User: The target is a TusA family sulfurtransferase from Bacillota.

Target sequence: MEHFIEVLGEMCPIPIIRAERALKKLKVGEKLILETDHSCSIQSVTGHFINKYGYPCKVVEVEEGIWQIEILKKK

Starting nanobody: EVQLVESGGGLVQPGGSLRLSCAASGFDFDDYRMSWVRQAPGKGLEWVADINAGGSYTYYVDSVKGRFTISRDNAKKSLYLQMNSLRAEDTAVYYCARLRRYGRGSLTIDHRGQGTLVTVSS

In silico complex, binder last:
Amino acid sequence: MEHFIEVLGEMCPIPIIRAERALKKLKVGEKLILETDHSCSIQSVTGHFINKYGYPCKVVEVEEGIWQIEILKKK
Amino acid sequence: EVQLVESGGGLVQPGGSLRLSCAASGFDFDDYRMSWVRQAPGKGLEWVADINAGGSYTYYVDSVKGRFTISRDNAKKSLYLQMNSLRAEDTAVYYCARLRRYGRGSLTIDHRGQGTLVTVSS
Repeated sequence: MEHFIEVLGEMCPIPIIRAERALKKLKVGEKLILETDHSCSIQSVTGHFINKYGYPCKVVEVEEGIWQIEILKKK
Repeated sequence: EVQLVESGGGLVQPGGSLRLSCAASGFDFDDYRMSWVRQAPGKGLEWVADINAGGSYTYYVDSVKGRFTISRDNAKKSLYLQMNSLRAEDTAVYYCARLRRYGRGSLTIDHRGQGTLVTVSS
């Protein structure tokens, strides 16, 4: 029920574009895990999916300087 | 189903070269960090090299720096290890591995292939 994408080394807007493409393929209730090493992507990705789609997001720093953003497809 | 199939192993003399290949299928190859790990006889797994999903970051264990090169071709869904200046201590089964993190923690091998044997012997 989850899909994973690693986007280490990628900067805006690439993580958002890849996340949108992946989320279009998911069913409601499934989630996408996006792993990034750019902290600015945390705010840009979460803001985009919360504001545009209302998808809940969780962020975990899984290692120093590396974060996973969980995006739940609600609709 | 996720499949990783290694090839290119064999017997080689010290100082020689080999190129390992790994064909990936059953998943979106360009979404995952990939690695070569090896297991020498009677030892545990050793992390040899890894490469991020985009191919821009590489890492090597100190013992292979300058001799081994990891690369990937996302269009061909393939991972490679070029091994030069081989030594007897490089003798091991080499595995292609898909990596990710699950929550807080170290990178984890979530799938690996059956391995390809590299023997370096005079």

All structures and effects on binding here are computed predictions, untested by experiment.

Suppose the nanobody takes Asp30→Leu and Arg33→Tyr. Is that an upgrade for binding?

Reply: No, a predicted downgrade. In the starting template, Asp30 makes a backbone hydrogen bond to target Arg18, and Arg33 forms a salt bridge with target Glu6. The new design has no reliable placement. Losing that charge pair may matter, but the changes aren't separated.

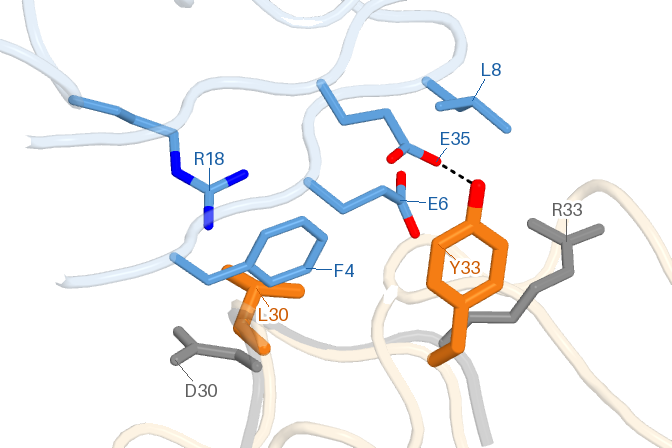
Arg33→Tyr and Asp30→Leu near target Glu6 and Arg18, with old side chains gray, new ones orange and target residues blue. Only one of the repeated predictions is pictured each time, with dashes for its possible hydrogen bonds; some don't hold up in repeat predictions, and the text doesn't count them.

User: Is binding impaired by Arg100→Phe?

Reply: Yes, severely, in the prediction. Arg100 pairs with target Glu2 and rests against target Phe4. Phenylalanine yields no convincing complex, suggesting that a ring can't substitute for the positive charge.

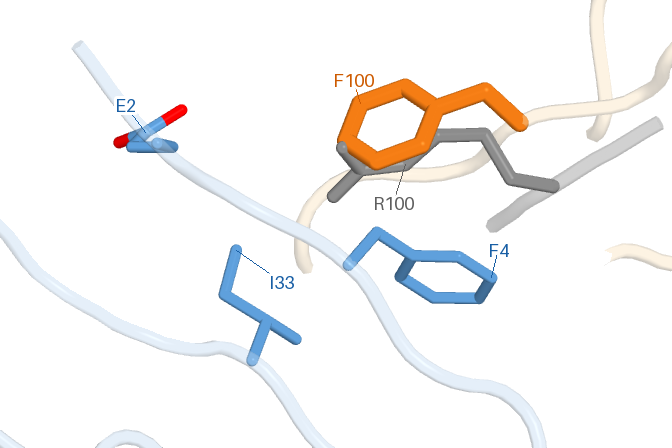
Arg100→Phe beside target Glu2, Phe4 and Ile33.

User: Do Arg33→Asp and Gly103→Ala sacrifice binding strength?

Reply: Yes, much of the predicted strength is lost, and the docking becomes uncertain. Aspartate would face target Glu6 with a like charge, a plausible cause. Gly103 only grazes target Val62 and Gln68, though its replacement may contribute.

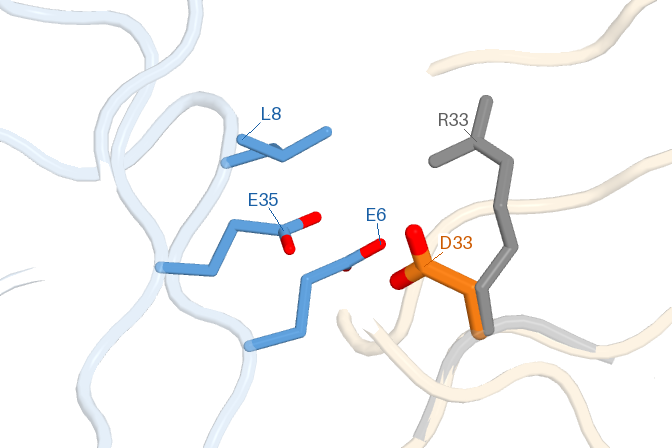
Arg33→Asp overlaid on the template's pose, near target Glu6, Leu8 and Glu35.

User: After Ala53→Val, does binding go down?

Reply: Yes, modeled binding drops. Ala53 lies against target Glu6 and makes a backbone hydrogen bond to it. With valine no dependable pose emerges, perhaps because its branched side chain crowds this close approach.

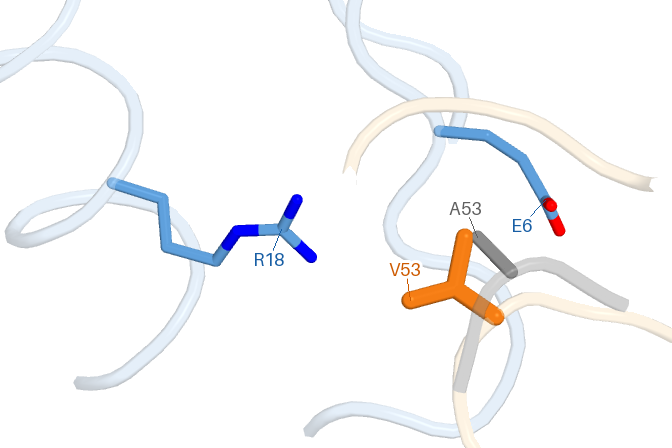
Ala53→Val beside target Glu6 and Arg18.

User: Would Asp31→Gln with Ala53→Tyr be an upgrade?

Reply: No, a large predicted downgrade. Asp31 touches target Ile5, bonds backbone to backbone with target Glu6 and pairs with target Arg18. Glutamine removes its charge, while tyrosine adds bulk at 53. Either could explain why this design can't be placed with confidence.

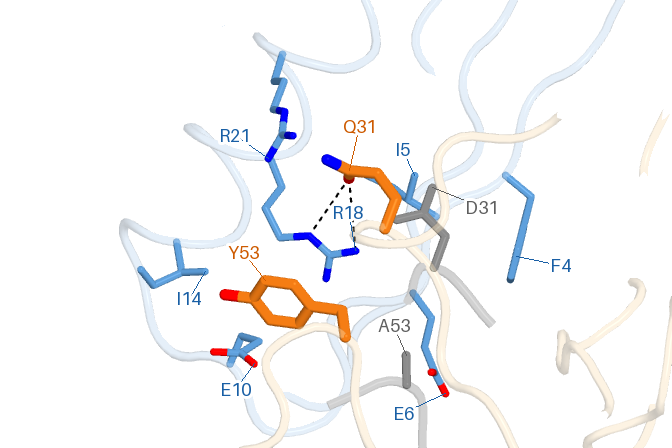
Asp31→Gln and Ala53→Tyr near target Ile5, Glu6 and Arg18.

User: Does Asp30→Ser impair binding?

Reply: No, predicted binding is about the same, and the template stays. Serine keeps the backbone hydrogen bond to target Arg18, which apparently doesn't require an acidic side chain.

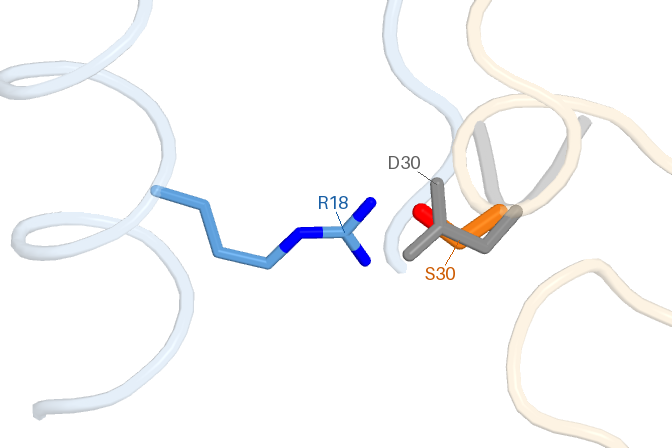
Asp30→Ser beside target Arg18.

User: Is strength sacrificed with Arg33→Lys and Ala53→Arg?

Reply: Yes, computed strength falls sharply, with no trustworthy pose. Lysine keeps the charge but may not meet target Glu6 as Arg33 does. A long arginine at 53 could also crowd the spot where alanine sits against that glutamate.

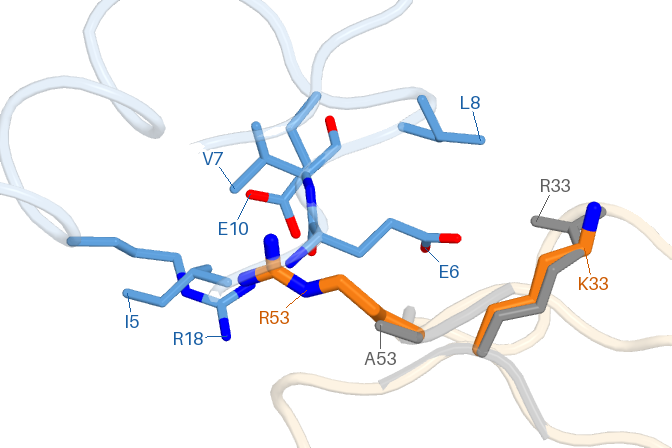
Ala53→Arg and Arg33→Lys overlaid on the template's pose, near target Glu6, Leu8 and Arg18.

User: With Asp31→Met and Asn52→Met, does binding fall?

Reply: Yes, it is expected to fall steeply. Methionine can reproduce neither Asp31's salt bridge to target Arg18 nor Asn52's hydrogen bond to the backbone of target Leu8. Either loss could matter, but the modeled complex is too uncertain to show new contacts.

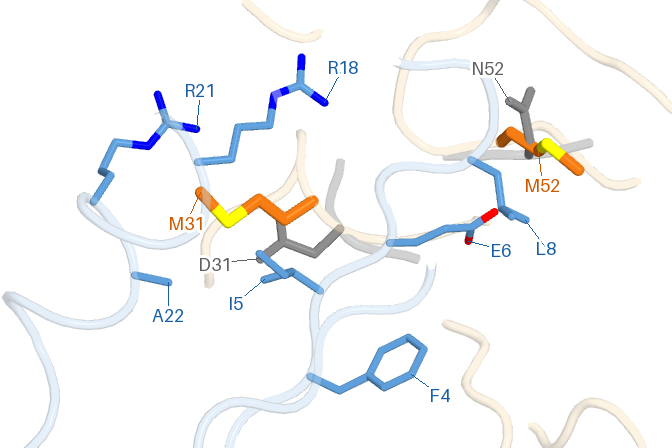
Asp31→Met and Asn52→Met near target Ile5, Leu8 and Arg18.

User: Suppose Gly54→Asn goes in. Is that an upgrade?

Reply: Yes, a predicted upgrade, and this design becomes the template. Gly54 has no lasting contact, whereas asparagine lies against target Glu10 and hydrogen-bonds to it, as an amide readily does with an acid. The nanobody's Asp30 also gains a salt bridge to target Arg18, which may add to the benefit.

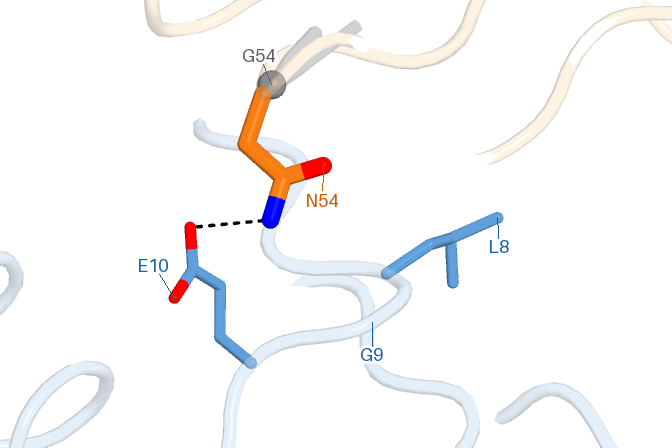
Gly54→Asn beside target Leu8, Gly9 and Glu10.

User: Is binding impaired by Tyr32→His and Ser56→Gly?

Reply: Not at all; modeled binding is enhanced, and both changes join the template. Local contacts don't explain it: His32 only brushes target Phe4, where tyrosine packs, and Gly56 loses serine's faint touch on target Leu8 and Gly9.

Elsewhere, the nanobody's Asp28 settles against target Arg21, and both it and Asp30 form salt bridges with that arginine. These gains may outweigh a lost backbone hydrogen bond between nanobody Gly105 and target Val62.

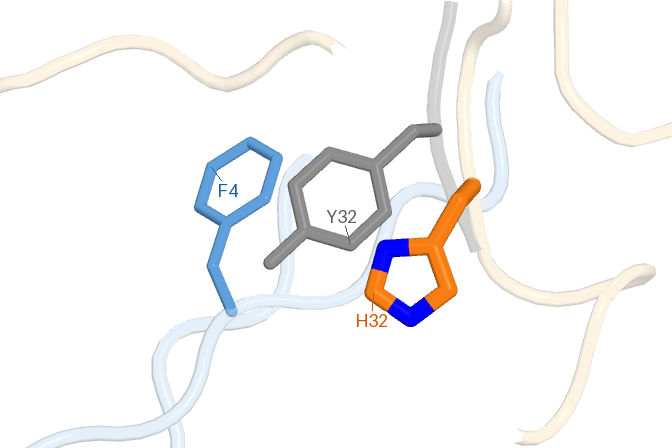
Tyr32→His beside target Phe4.

User: Do Leu99→Trp and Arg101→Leu cost binding strength?

Reply: Yes, the predicted cost is large. Leu101 keeps the packing against target Val62 and the backbone hydrogen bond to target Gln68, and reaches target Ile66. However, it loses arginine's salt bridges to target Glu35 and Glu63. Trp99 gives up leucine's light touch on target Phe4.

The nanobody's His32 now packs against target Phe4, and its Arg33 pairs with target Glu35, but its Asp28 leaves target Arg21 and its Asp30 loses the salt bridge to target Arg18. The new contacts probably can't repay the lost charge pairs, though neither change is tested alone.

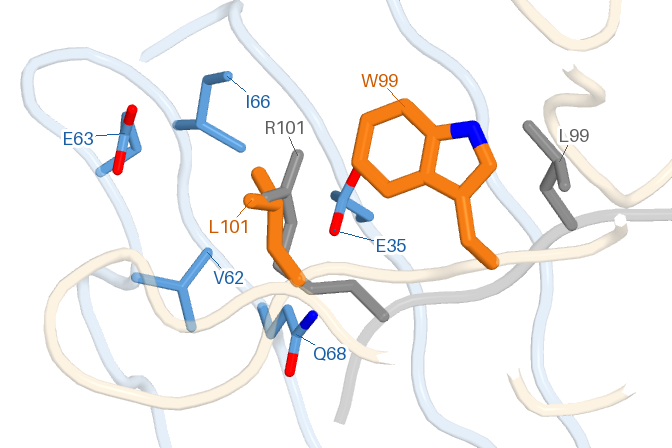
Arg101→Leu and Leu99→Trp with target Glu35, Val62, Glu63 and Ile66.

User: After Thr108→Glu and Asp110→Glu, does binding go down?

Reply: No, predicted binding goes up instead, and the template takes both changes. Neither position holds a steady contact with the target before or after, so the contacts leave this gain unexplained.

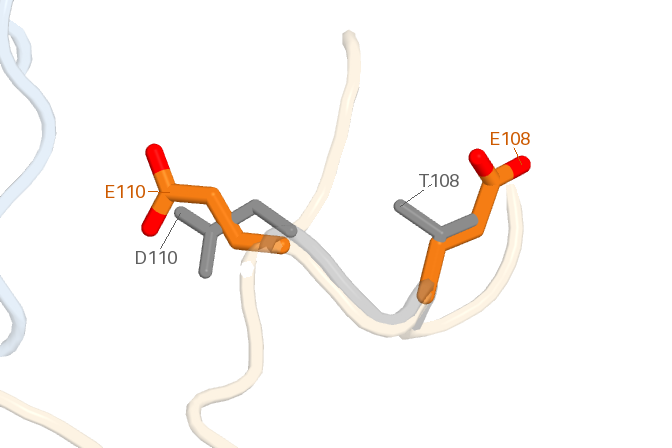
Thr108→Glu and Asp110→Glu, with no target residue close enough to draw.

User: Would Arg100→His be an upgrade?

Reply: No, a computed downgrade. Histidine still rests on target Phe4, but the salt bridge to target Glu2 disappears, and nanobody Arg101 stops packing against target Val62. Histidine is shorter and mostly neutral, so this result, like phenylalanine's, suggests that charge and reach matter here.

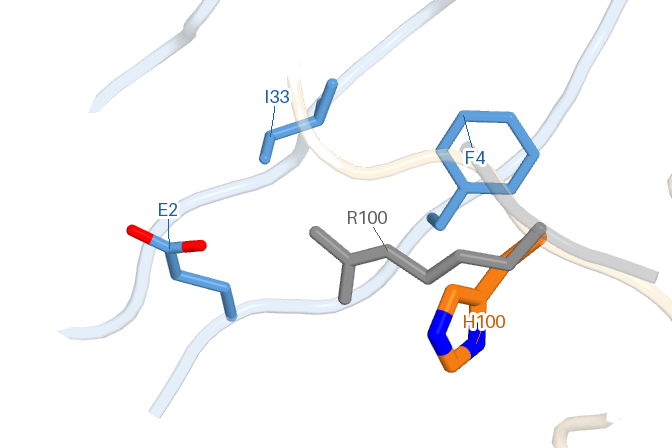
Arg100→His beside target Glu2, Phe4 and Ile33.

User: Do His32→Tyr and Asn54→Gly impair binding?

Reply: Yes, predicted binding is badly impaired, and no clear pose remains. In the template, His32 skims target His3 and Phe4, while Asn54 hydrogen-bonds to target Glu10. Losing that bond probably hurts. Still, the starting nanobody docks with both Tyr32 and Gly54, so their effect seems to depend on the other changes now present.

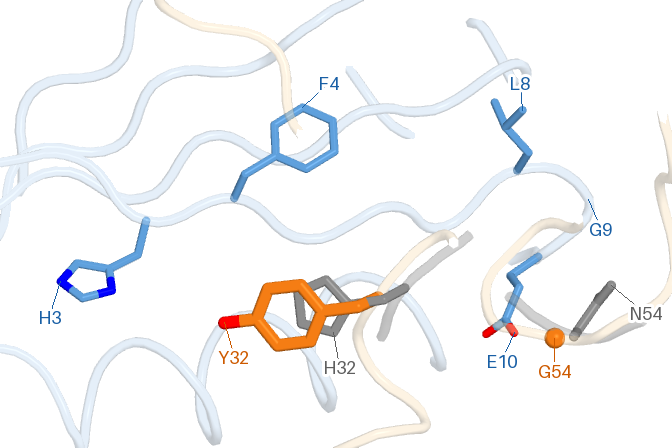
His32→Tyr and Asn54→Gly near target His3, Phe4 and Glu10.

User: Is strength sacrificed by Asp31→Trp and Arg100→Asn?

Reply: Yes, modeled strength drops greatly, and the placement is unreliable. Asp31 now pairs with target Arg18 and Arg21, and Arg100 with target Glu2. Both replacements are neutral, which likely hurts, and tryptophan may also crowd the backbone pairing with target Glu6.

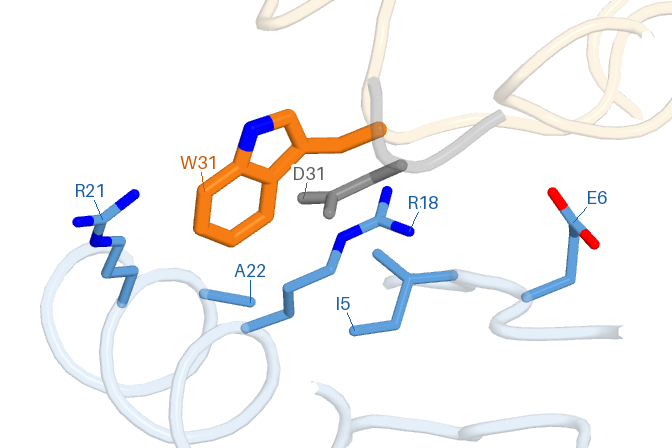
Asp31→Trp near target Ile5, Glu6, Arg18 and Arg21.

User: Does binding go down after Arg104→Tyr?

Reply: Yes, it is predicted to weaken. Tyrosine keeps the contact with target Val62 and adds one with target Glu63, but loses arginine's hydrogen bond to the backbone of target Glu61. That bond, or a positive charge beside this acidic stretch, seems worth more than the extra packing.

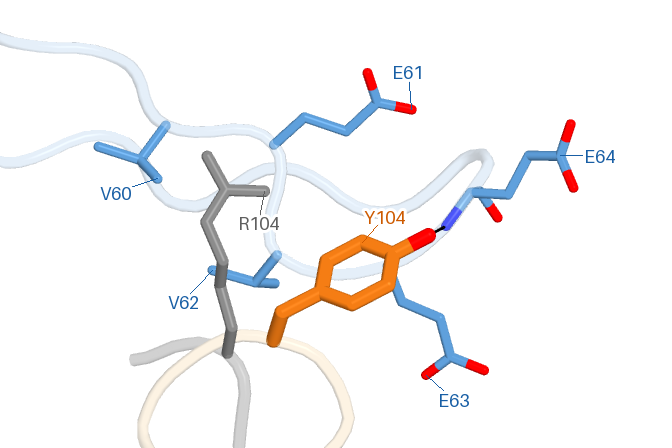
Arg104→Tyr beside target Glu61, Val62 and Glu63.

User: Which design is best overall?

Reply: The template carrying Tyr32→His, Gly54→Asn, Ser56→Gly, Thr108→Glu and Asp110→Glu. Its predicted binding is far better than the starting nanobody's, with moderate confidence in the modeled interface.

Its sequence is: EVQLVESGGGLVQPGGSLRLSCAASGFDFDDHRMSWVRQAPGKGLEWVADINANGGYTYYVDSVKGRFTISRDNAKKSLYLQMNSLRAEDTAVYYCARLRRYGRGSLEIEHRGQGTLVTVSS

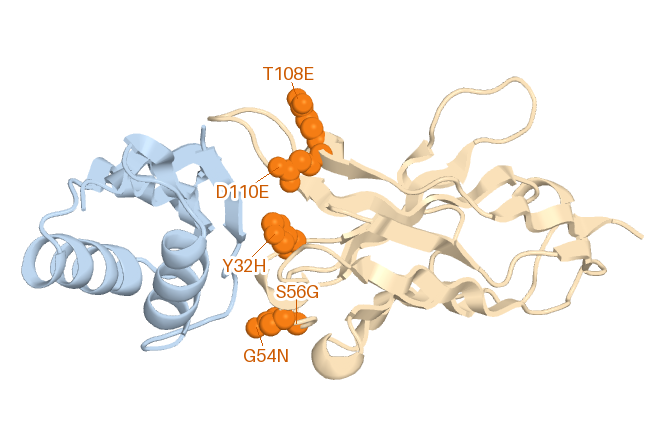
The final complex, with the target pale blue, the nanobody pale orange and side chains that differ from the start as orange spheres.

User: What does this target want from a binder?

Reply: The predictions favor matched charges. In the nanobody's CDR1, acidic Asp28, Asp30 and Asp31 face the target's helical Arg18, Arg21 and Lys25, although serine is tolerated at 30 in the starting design. Nanobody arginines meet the target's acidic strands: Arg33 at target Glu6, Arg100 at target Glu2, Arg101 at target Glu35 and Glu63, and Arg104 at the backbone of target Glu61.

In CDR2, they favor a small alanine at 53 and hydrogen-bonding asparagines at 52 and 54. Tyr57, never varied, lies over target Leu8 and Gly9 and bonds to target Asp37. His32 with Gly56, and Glu108 with Glu110, are favored as pairs, perhaps through indirect effects.

They disfavor bulk at 53, removing the acid at 31, and trading interface arginines for aromatic, hydrophobic or acidic side chains. The evidence is clearest at 53, 54, 100 and 104, where single changes isolate the effect; at 31, 33, 52 and 101 it rests on paired changes.